# Mutating a nanobody against a Faunusvirus ankyrin repeat protein

The target, an ankyrin repeat protein from Faunusvirus sp.: MNARVAAFAKLVCSHDEQGCLKYIDKYDDFYNAIHIDNDVNMLQLACAHILNRVAIALIDKKCDLAYQNKYGLTSIMYASWYGLTNVVSYIIDKSTDITIRTTQDGTSEIMML

The starting nanobody, numbered sequentially like the target: QVQLQESGGGLVQAGGSLRLSCAASGRTYRLAGVGWFRQAPGKEREFVATIFLGFPFPYYTDSVKGRFTISRDNAKNTVYLQMNSLKPDDTAVYYCAARSDFIAIDSPNYRGIYWGQGTQVTVSS

Here is the predicted structure of the unmutated complex.
């Protein structure tokens, strides 16, 4: 796992919002990395820890909005479950077509909204 | 804080069916998922299936897809595992597992898991 990915994930897991935001401003080579132990990208991880501003910042840095982890979950699903309504709206605004992504059992992202 | 009560295990012939239940009580309002792991003699505990309580999508390990169905009764805070077409290789202690997040869903070593006591399923040939 990339040392930058590990460092950022630690900031997220400790709920260090300002540390996360500074890290995003400083480095540009970790946004689409997958946290191997959790099978999530950095945007999914931020959503799972209820870090609204961090999630928005990652979206602005072009983190992969379409990534579907091995459980069939995407970032909008994480944001929706954790009640991050601003993040949900922002993902929709930045996405071109979310209706073609489905879970393992064929449920689309639109059916979750 | 969360208590899990499993039931429905037993002895069954190969090709038969069983339905496991997991009733959750306590501080269940923060649960993100409830699922099942199993442990056969001499093997490590392995993931079987989970359902996400905010998103009623099941996720299954490959060896049980098409044979097992996980479902939820919201009114009873109970998750069911319907096991059809049972094989001797399905013999194991089945553990209900609950969690408060969507992280490391299929990892038995994740420290955020609440475990049940386990129920024995034995499938004879």
């Amino acid at each position: 796992m990339n040392a930058r990915v590990a460092a950022f994930a630690k900031l997220v897991c400790s709920h260090d919002e300002q540390g996360c935001l500074k890290y995003i401003d400083k480095y540009d080579d970790f946004y689409n990395a997958i946290h191997i132990d959790n099978d999530v990208n950095m945007l999914q991880l931020a959503c799972a820890h209820i870090l609204n501003r961090v999630a928005i910042a990652l979206i602005d840095k072009k983190c992969d909005l379409a990534y579907q982890n091995k459980y069939g979950l995407t970032s909008i699903m994480y944001a929706s479950w954790y009640g991050l309504t601003n993040v949900v709206s922002y993902i929709i605004d930045k996405s071109t077509d979310i209706t073609i992504r489905t879970t393992q059992d064929g449920t689309s992202e639109i059916m979750m909204l | 804080q969360v208590q899990l009560q499993e039931s429905g295990g037993g002895l069954v012939q190969a090709g038969g069916s069983l339905r496991l239940s997991c009733a959750a009580s306590g501080r269940t309002y923060r649960l993100a998922g409830v699922g099942w792991f199993r442990q056969a003699p001499g093997k490590e505990r392995e993931f079987v299936a989970t359902i996400f309580l905010g998103f009623p999508f099941p996720y299954y390990t490959d060896s049980v897809k098409g044979r097992f169905t996980i479902s939820r009764d919201n009114a009873k805070n109970t998750v069911y595992l319907q096991m059809n077409s049972l094989k001797p290789d399905d013999t194991a202690v089945y553990y209900c597992a609950a969690r408060s997040d969507f992280i490391a869903i299929d990892s038995p070593n994740y420290r955020g898991i609440y475990w049940g006591q386990g129920t024995q399923v034995t499938v004879s040939s």

Every structure and binding outcome here is a prediction, and nothing was measured.

## Leu31 to Ala, Ile105 to Leu

Problem: The starting nanobody is our first template, the design to beat. What happens with alanine in place of Leu31 in CDR1 and leucine in place of Ile105 in CDR3?

Solution: Predicted affinity is about the same, so the template stays. It has no reliable pose, and in the candidate Ala31 only grazes target Tyr82 while Leu105 finds no lasting contact.

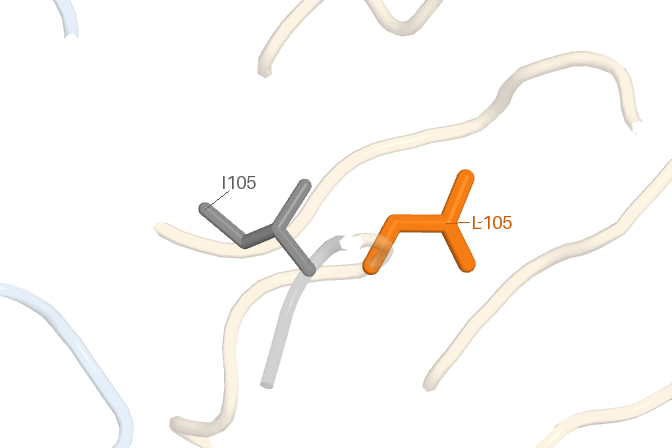
Leucine (orange) in place of Ile105 (gray), with the old binder overlaid on the new pose and no target residue (blue) near enough to draw. Each close-up shows one of several predicted models, with close polar atoms joined by dashes; the text goes by what most predictions agree on, which may be fewer bonds.

## Ile103 to Tyr

Problem: What about tyrosine in place of Ile103 in CDR3?

Solution: The model sees little change in binding, and the mutation is dropped. Neither version docks convincingly, leaving no contacts to compare.

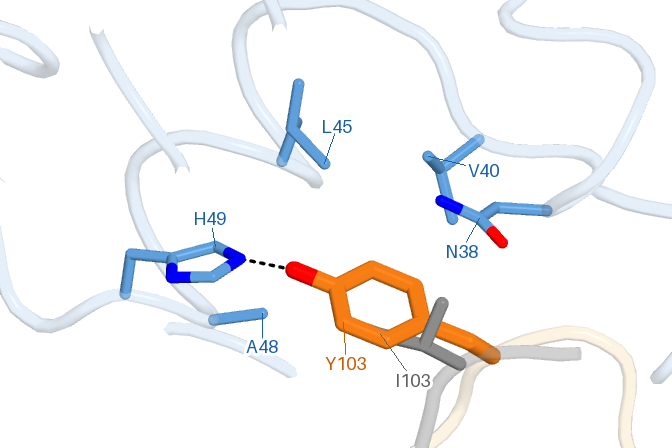
Tyrosine in place of Ile103, with target Asn38, Val40 and Ala48.

## Phe57 to Leu, Asp106 to Tyr

Problem: How does the nanobody fare with leucine in place of Phe57 in CDR2 and tyrosine in place of Asp106 in CDR3?

Solution: It is less likely to bind, by the model, and both are discarded. With both poses uncertain, contacts cannot say why.

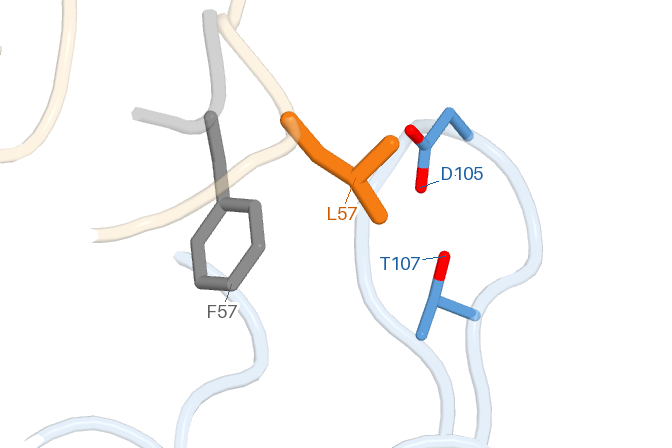
Leucine in place of Phe57, with target Asp105 and Thr107 and the old binder overlaid on the new pose.

## Phe102 to Leu

Problem: What does leucine in place of Phe102 in CDR3 do?

Solution: This mutation is expected to enhance affinity greatly, and the candidate becomes the template. A definite pose emerges: Leu102 nestles against target Leu73, Tyr78 and Trp81, and its backbone hydrogen-bonds to target Tyr78 and Tyr82. A smaller, flexible hydrophobic side chain may let the loop settle better among these rings.

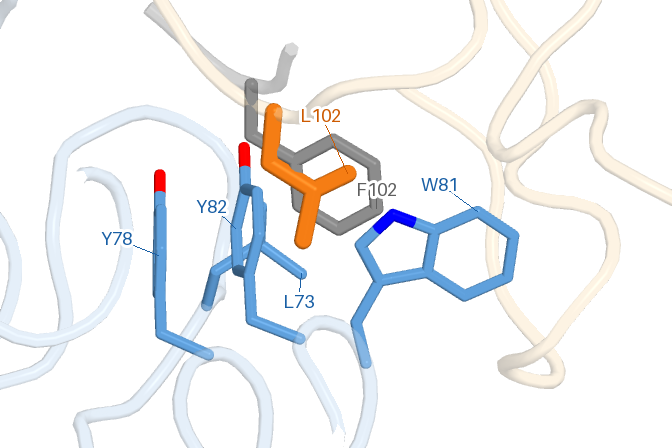
Leucine in place of Phe102, with target Leu73, Tyr78, Trp81 and Tyr82.

## Phe57 to Gly, Ala104 to Pro

Problem: What follows from glycine in place of Phe57 and, in CDR3, proline in place of Ala104?

Solution: Predicted affinity falls sharply, so neither is kept. Phe57 covers target Gly72, Leu73, Met77 and Thr103 in the template, while Ala104 brushes target Asp37, Asn38 and Tyr71. The candidate has no dependable pose. Losing the ring is a plausible cause, though proline may also constrain the loop.

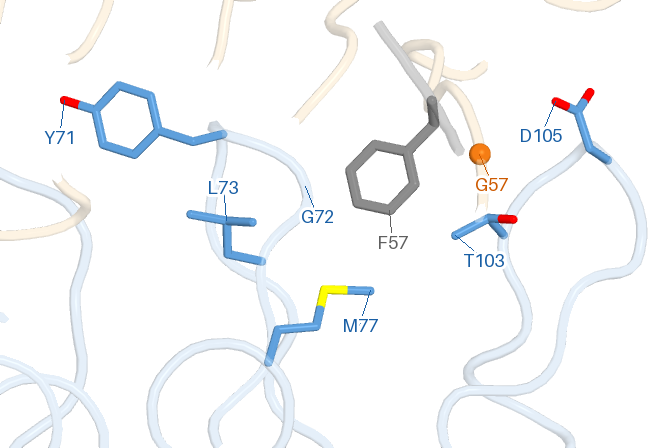
Glycine in place of Phe57, with target Gly72, Leu73, Met77 and Thr103.

## Ser100 to Thr

Problem: Does threonine in place of Ser100 in CDR3 matter?

Solution: Expected affinity hardly moves, and serine stays. Both residues hydrogen-bond to target Trp81 through their backbone, which probably makes the extra methyl group unimportant.

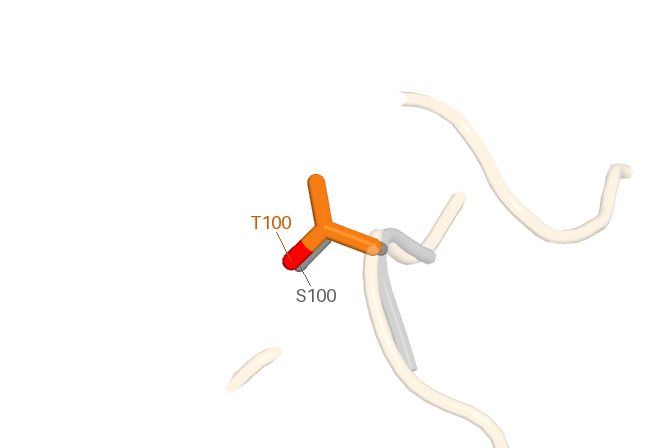
Threonine in place of Ser100, with no target residue near enough to draw.

## Leu102 to Arg, Asp106 to Glu

Problem: What happens with arginine in place of Leu102 and glutamate in place of Asp106?

Solution: The candidate is far less likely to bind, by the model, and is set aside. Its pose becomes uncertain. Arginine would bring charge into the hydrophobic patch that Leu102 occupies. In the template, Asp106 forms a salt bridge with target Lys70 and both packs against and hydrogen-bonds to target Tyr71, despite the like charge of target Asp39 nearby. The longer glutamate could upset that arrangement, so either mutation may be responsible.

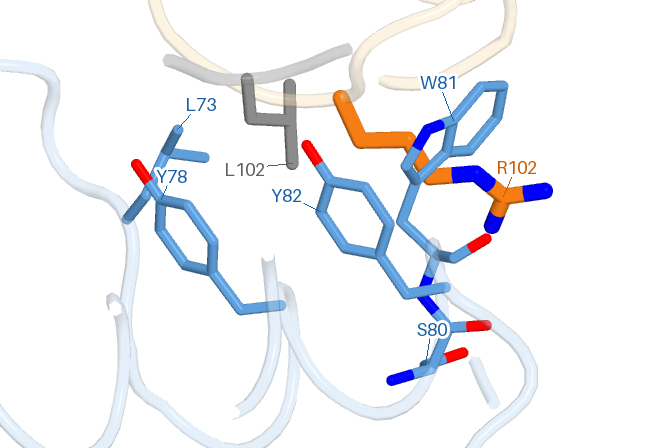
Arginine in place of Leu102, overlaid on the template's pose, with target Leu73, Tyr78, Trp81 and Tyr82.

## Leu102 to Ile, Ile105 to Pro

Problem: How about isoleucine in place of Leu102 and proline in place of Ile105?

Solution: The pair is expected to reduce affinity, and the template stands. Ile102 keeps leucine's packing and adds target Tyr82, Pro105 still rests on target Tyr71, and binder Phe55 gains target Met112. However, the backbone hydrogen bond from position 102 to target Tyr78 disappears. Isoleucine's branching or proline's rigidity may shift the loop.

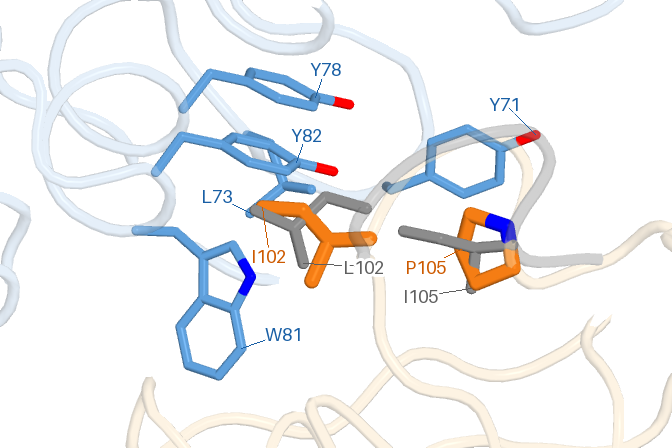
Isoleucine in place of Leu102 and proline in place of Ile105, with target Tyr71, Leu73, Tyr78, Trp81 and Tyr82.

## Leu31 to Phe

Problem: What comes of phenylalanine in place of Leu31?

Solution: Predicted binding is roughly level, so leucine remains. Either side chain only skims target Trp81. Binder Arg30 gains packing and a hydrogen bond with that tryptophan, and binder Phe55 reaches target Met112, but binder Asp101 leaves target Tyr82.

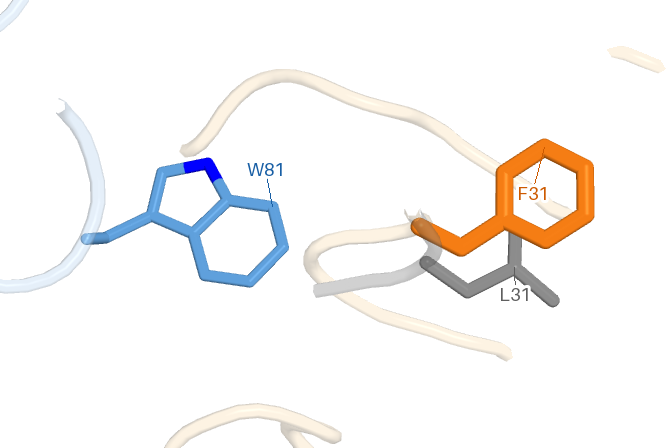
Phenylalanine in place of Leu31, with target Trp81.

## Pro56 to Asp, Ile103 to Met

Problem: What is the effect of aspartate in place of Pro56 in CDR2 and methionine in place of Ile103?

Solution: Together they are expected to enhance affinity, and both enter the template. The contacts do not explain the gain: position 56 has no stable target contact before or after, and Met103 lies against target Asn38 and Ala48 just as isoleucine does.

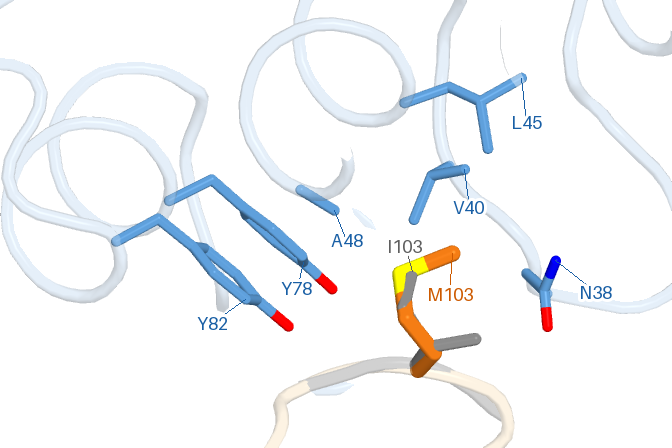
Methionine in place of Ile103, with target Asn38, Val40, Leu45 and Ala48.

## Phe57 to Thr, Asp101 to Arg

Problem: What if we put threonine in place of Phe57 and, in CDR3, arginine in place of Asp101?

Solution: The model makes binding much less likely, and both are rejected. No reliable pose remains. Threonine probably cannot span target Gly72, Leu73, Met77 and Arg101 as Phe57 does. Arginine also reverses a charge where binder Asp101 leans on target Tyr82, so the cause is unresolved.

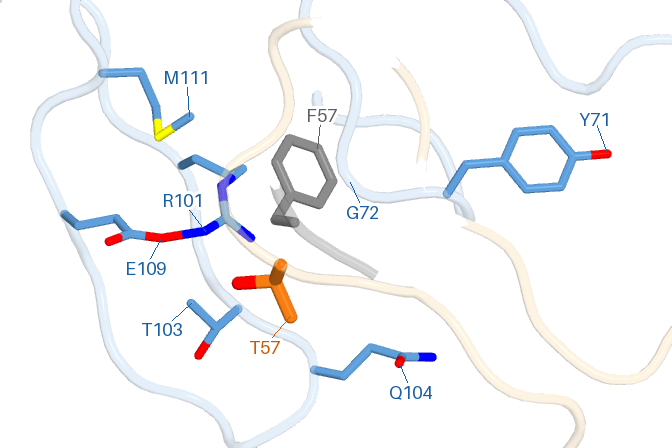
Threonine in place of Phe57, overlaid on the template's pose, with target Tyr71, Gly72 and Arg101.

## Phe55 to Val, Asp101 to Thr

Problem: How do valine in place of Phe55 in CDR2 and threonine in place of Asp101 perform?

Solution: Expected affinity drops, leaving the template unchanged. Phe55 touches target Leu73 and Met77, whereas the shorter valine reaches only Met77. Thr101 retains just a glancing contact with target Tyr82. Thinner packing at either site could account for the loss.

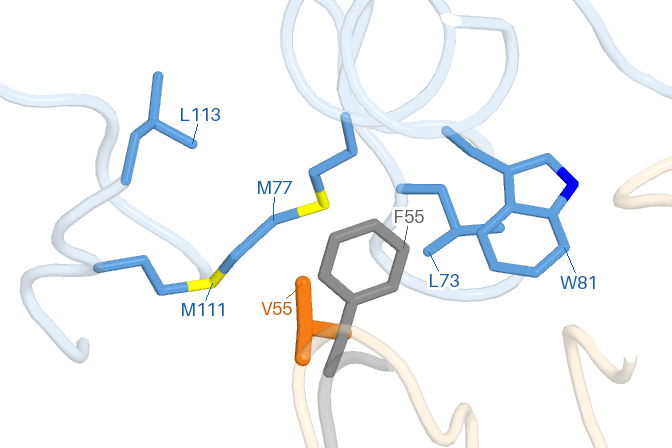
Valine in place of Phe55, with target Leu73, Met77 and Trp81.

## Phe57 to Ile, Leu102 to Phe

Problem: What results from isoleucine in place of Phe57 and phenylalanine in place of Leu102?

Solution: These mutations are expected to reduce affinity greatly and are not kept. Of the ring's four target partners, Ile57 keeps only Met77. Phe102 still sits against target Leu73, Tyr78 and Trp81, but loses packing on Tyr82 and the backbone hydrogen bond to Tyr78. Binder Phe55 also loses target Leu73, and binder Met103 loses target Ala48, suggesting that both loops sit less snugly.

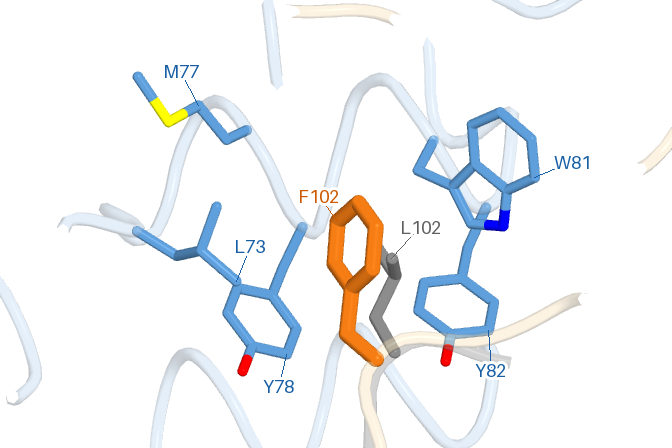
Phenylalanine in place of Leu102, with target Leu73, Tyr78, Trp81 and Tyr82.

## Ile105 to Val

Problem: Does valine in place of Ile105 change things?

Solution: By the model, binding is about as likely as before, so isoleucine stays. Valine preserves the packing on target Tyr71 and adds a backbone hydrogen bond to it, without evident benefit.

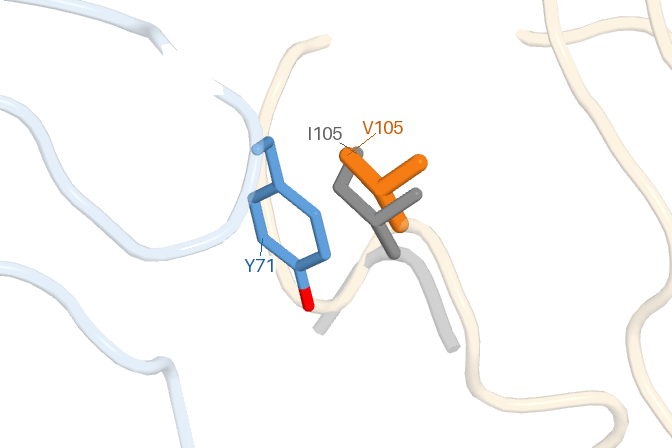
Valine in place of Ile105, with target Tyr71.

## Phe57 to Ile, Ala104 to Pro

Problem: What about isoleucine in place of Phe57 with proline in place of Ala104?

Solution: Predicted affinity declines, and the template holds. Ile57 again reaches only target Met77. Proline, which has no backbone NH, loses Ala104's backbone hydrogen bond to target Asn38, and binder Leu102 loses its bond to target Tyr78. Binder Asp101 gains a hydrogen bond to target Tyr82 and binder Met103 gains packing on target Tyr78, apparently too little to compensate.

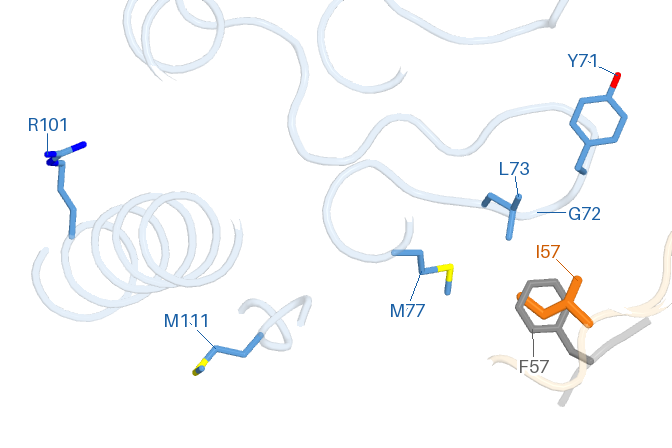
Isoleucine in place of Phe57, with target Gly72, Leu73, Met77 and Arg101.

## Tyr29 to Leu, Gly54 to Phe

Problem: What happens with leucine in place of Tyr29 in CDR1 and phenylalanine in place of Gly54 in CDR2?

Solution: The candidate is more likely to bind, by the model, and becomes the template. Position 29 makes no lasting target contact either way. Unlike glycine, Phe54 packs against target Trp81. Binder Phe55 joins it there, and framework Tyr60 gains packing on target Gln104. Covering the tryptophan plausibly helps, although neither mutation is tested alone.

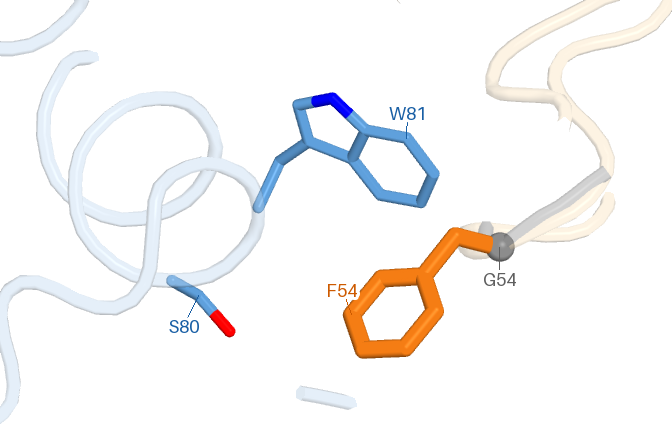
Phenylalanine in place of Gly54, with target Ser80 and Trp81.

## What this target wants

The best design carries Leu29, Phe54, Asp56, Leu102 and Met103. It has a confidently modelled interface and is predicted to bind far better than the starting nanobody.

Its sequence: QVQLQESGGGLVQAGGSLRLSCAASGRTLRLAGVGWFRQAPGKEREFVATIFLFFDFPYYTDSVKGRFTISRDNAKNTVYLQMNSLKPDDTAVYYCAARSDLMAIDSPNYRGIYWGQGTQVTVSS

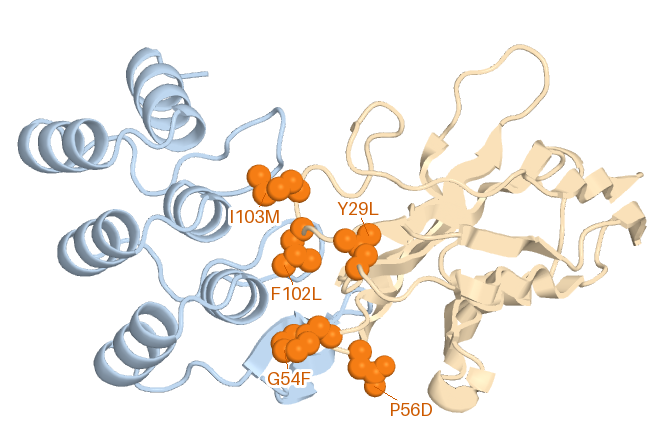
The final complex, with the target pale blue, the binder pale orange and the mutated side chains as orange spheres.

The predictions favor hydrophobic cover over target Leu73, Met77, Tyr78, Trp81 and Tyr82. The clearest preference is leucine at binder position 102, with backbone hydrogen bonds to target Tyr78 and Tyr82. CDR2 supplies aromatic rings at 52, 54, 55 and 57. Every candidate replacing Phe55 or Phe57 fares worse in the model, though each also carries a second mutation.

Around that core, binder Met103 meets target Asn38, Val40 and Ala48, and binder Asp106 pairs with target Lys70 and Tyr71. Binder Arg30, Ala32 and Ser100 surround target Trp81, while binder Tyr59, Tyr60 and Lys65 engage target Gln104. Binder positions 31, 100 and 105 tolerate modest swaps.

The predictions argue against phenylalanine at binder position 102. Less certainly, since these mutations come only in pairs, they disfavor arginine or isoleucine there, smaller side chains at 55 and 57, proline at 104 or 105, and replacing Asp101 or Asp106.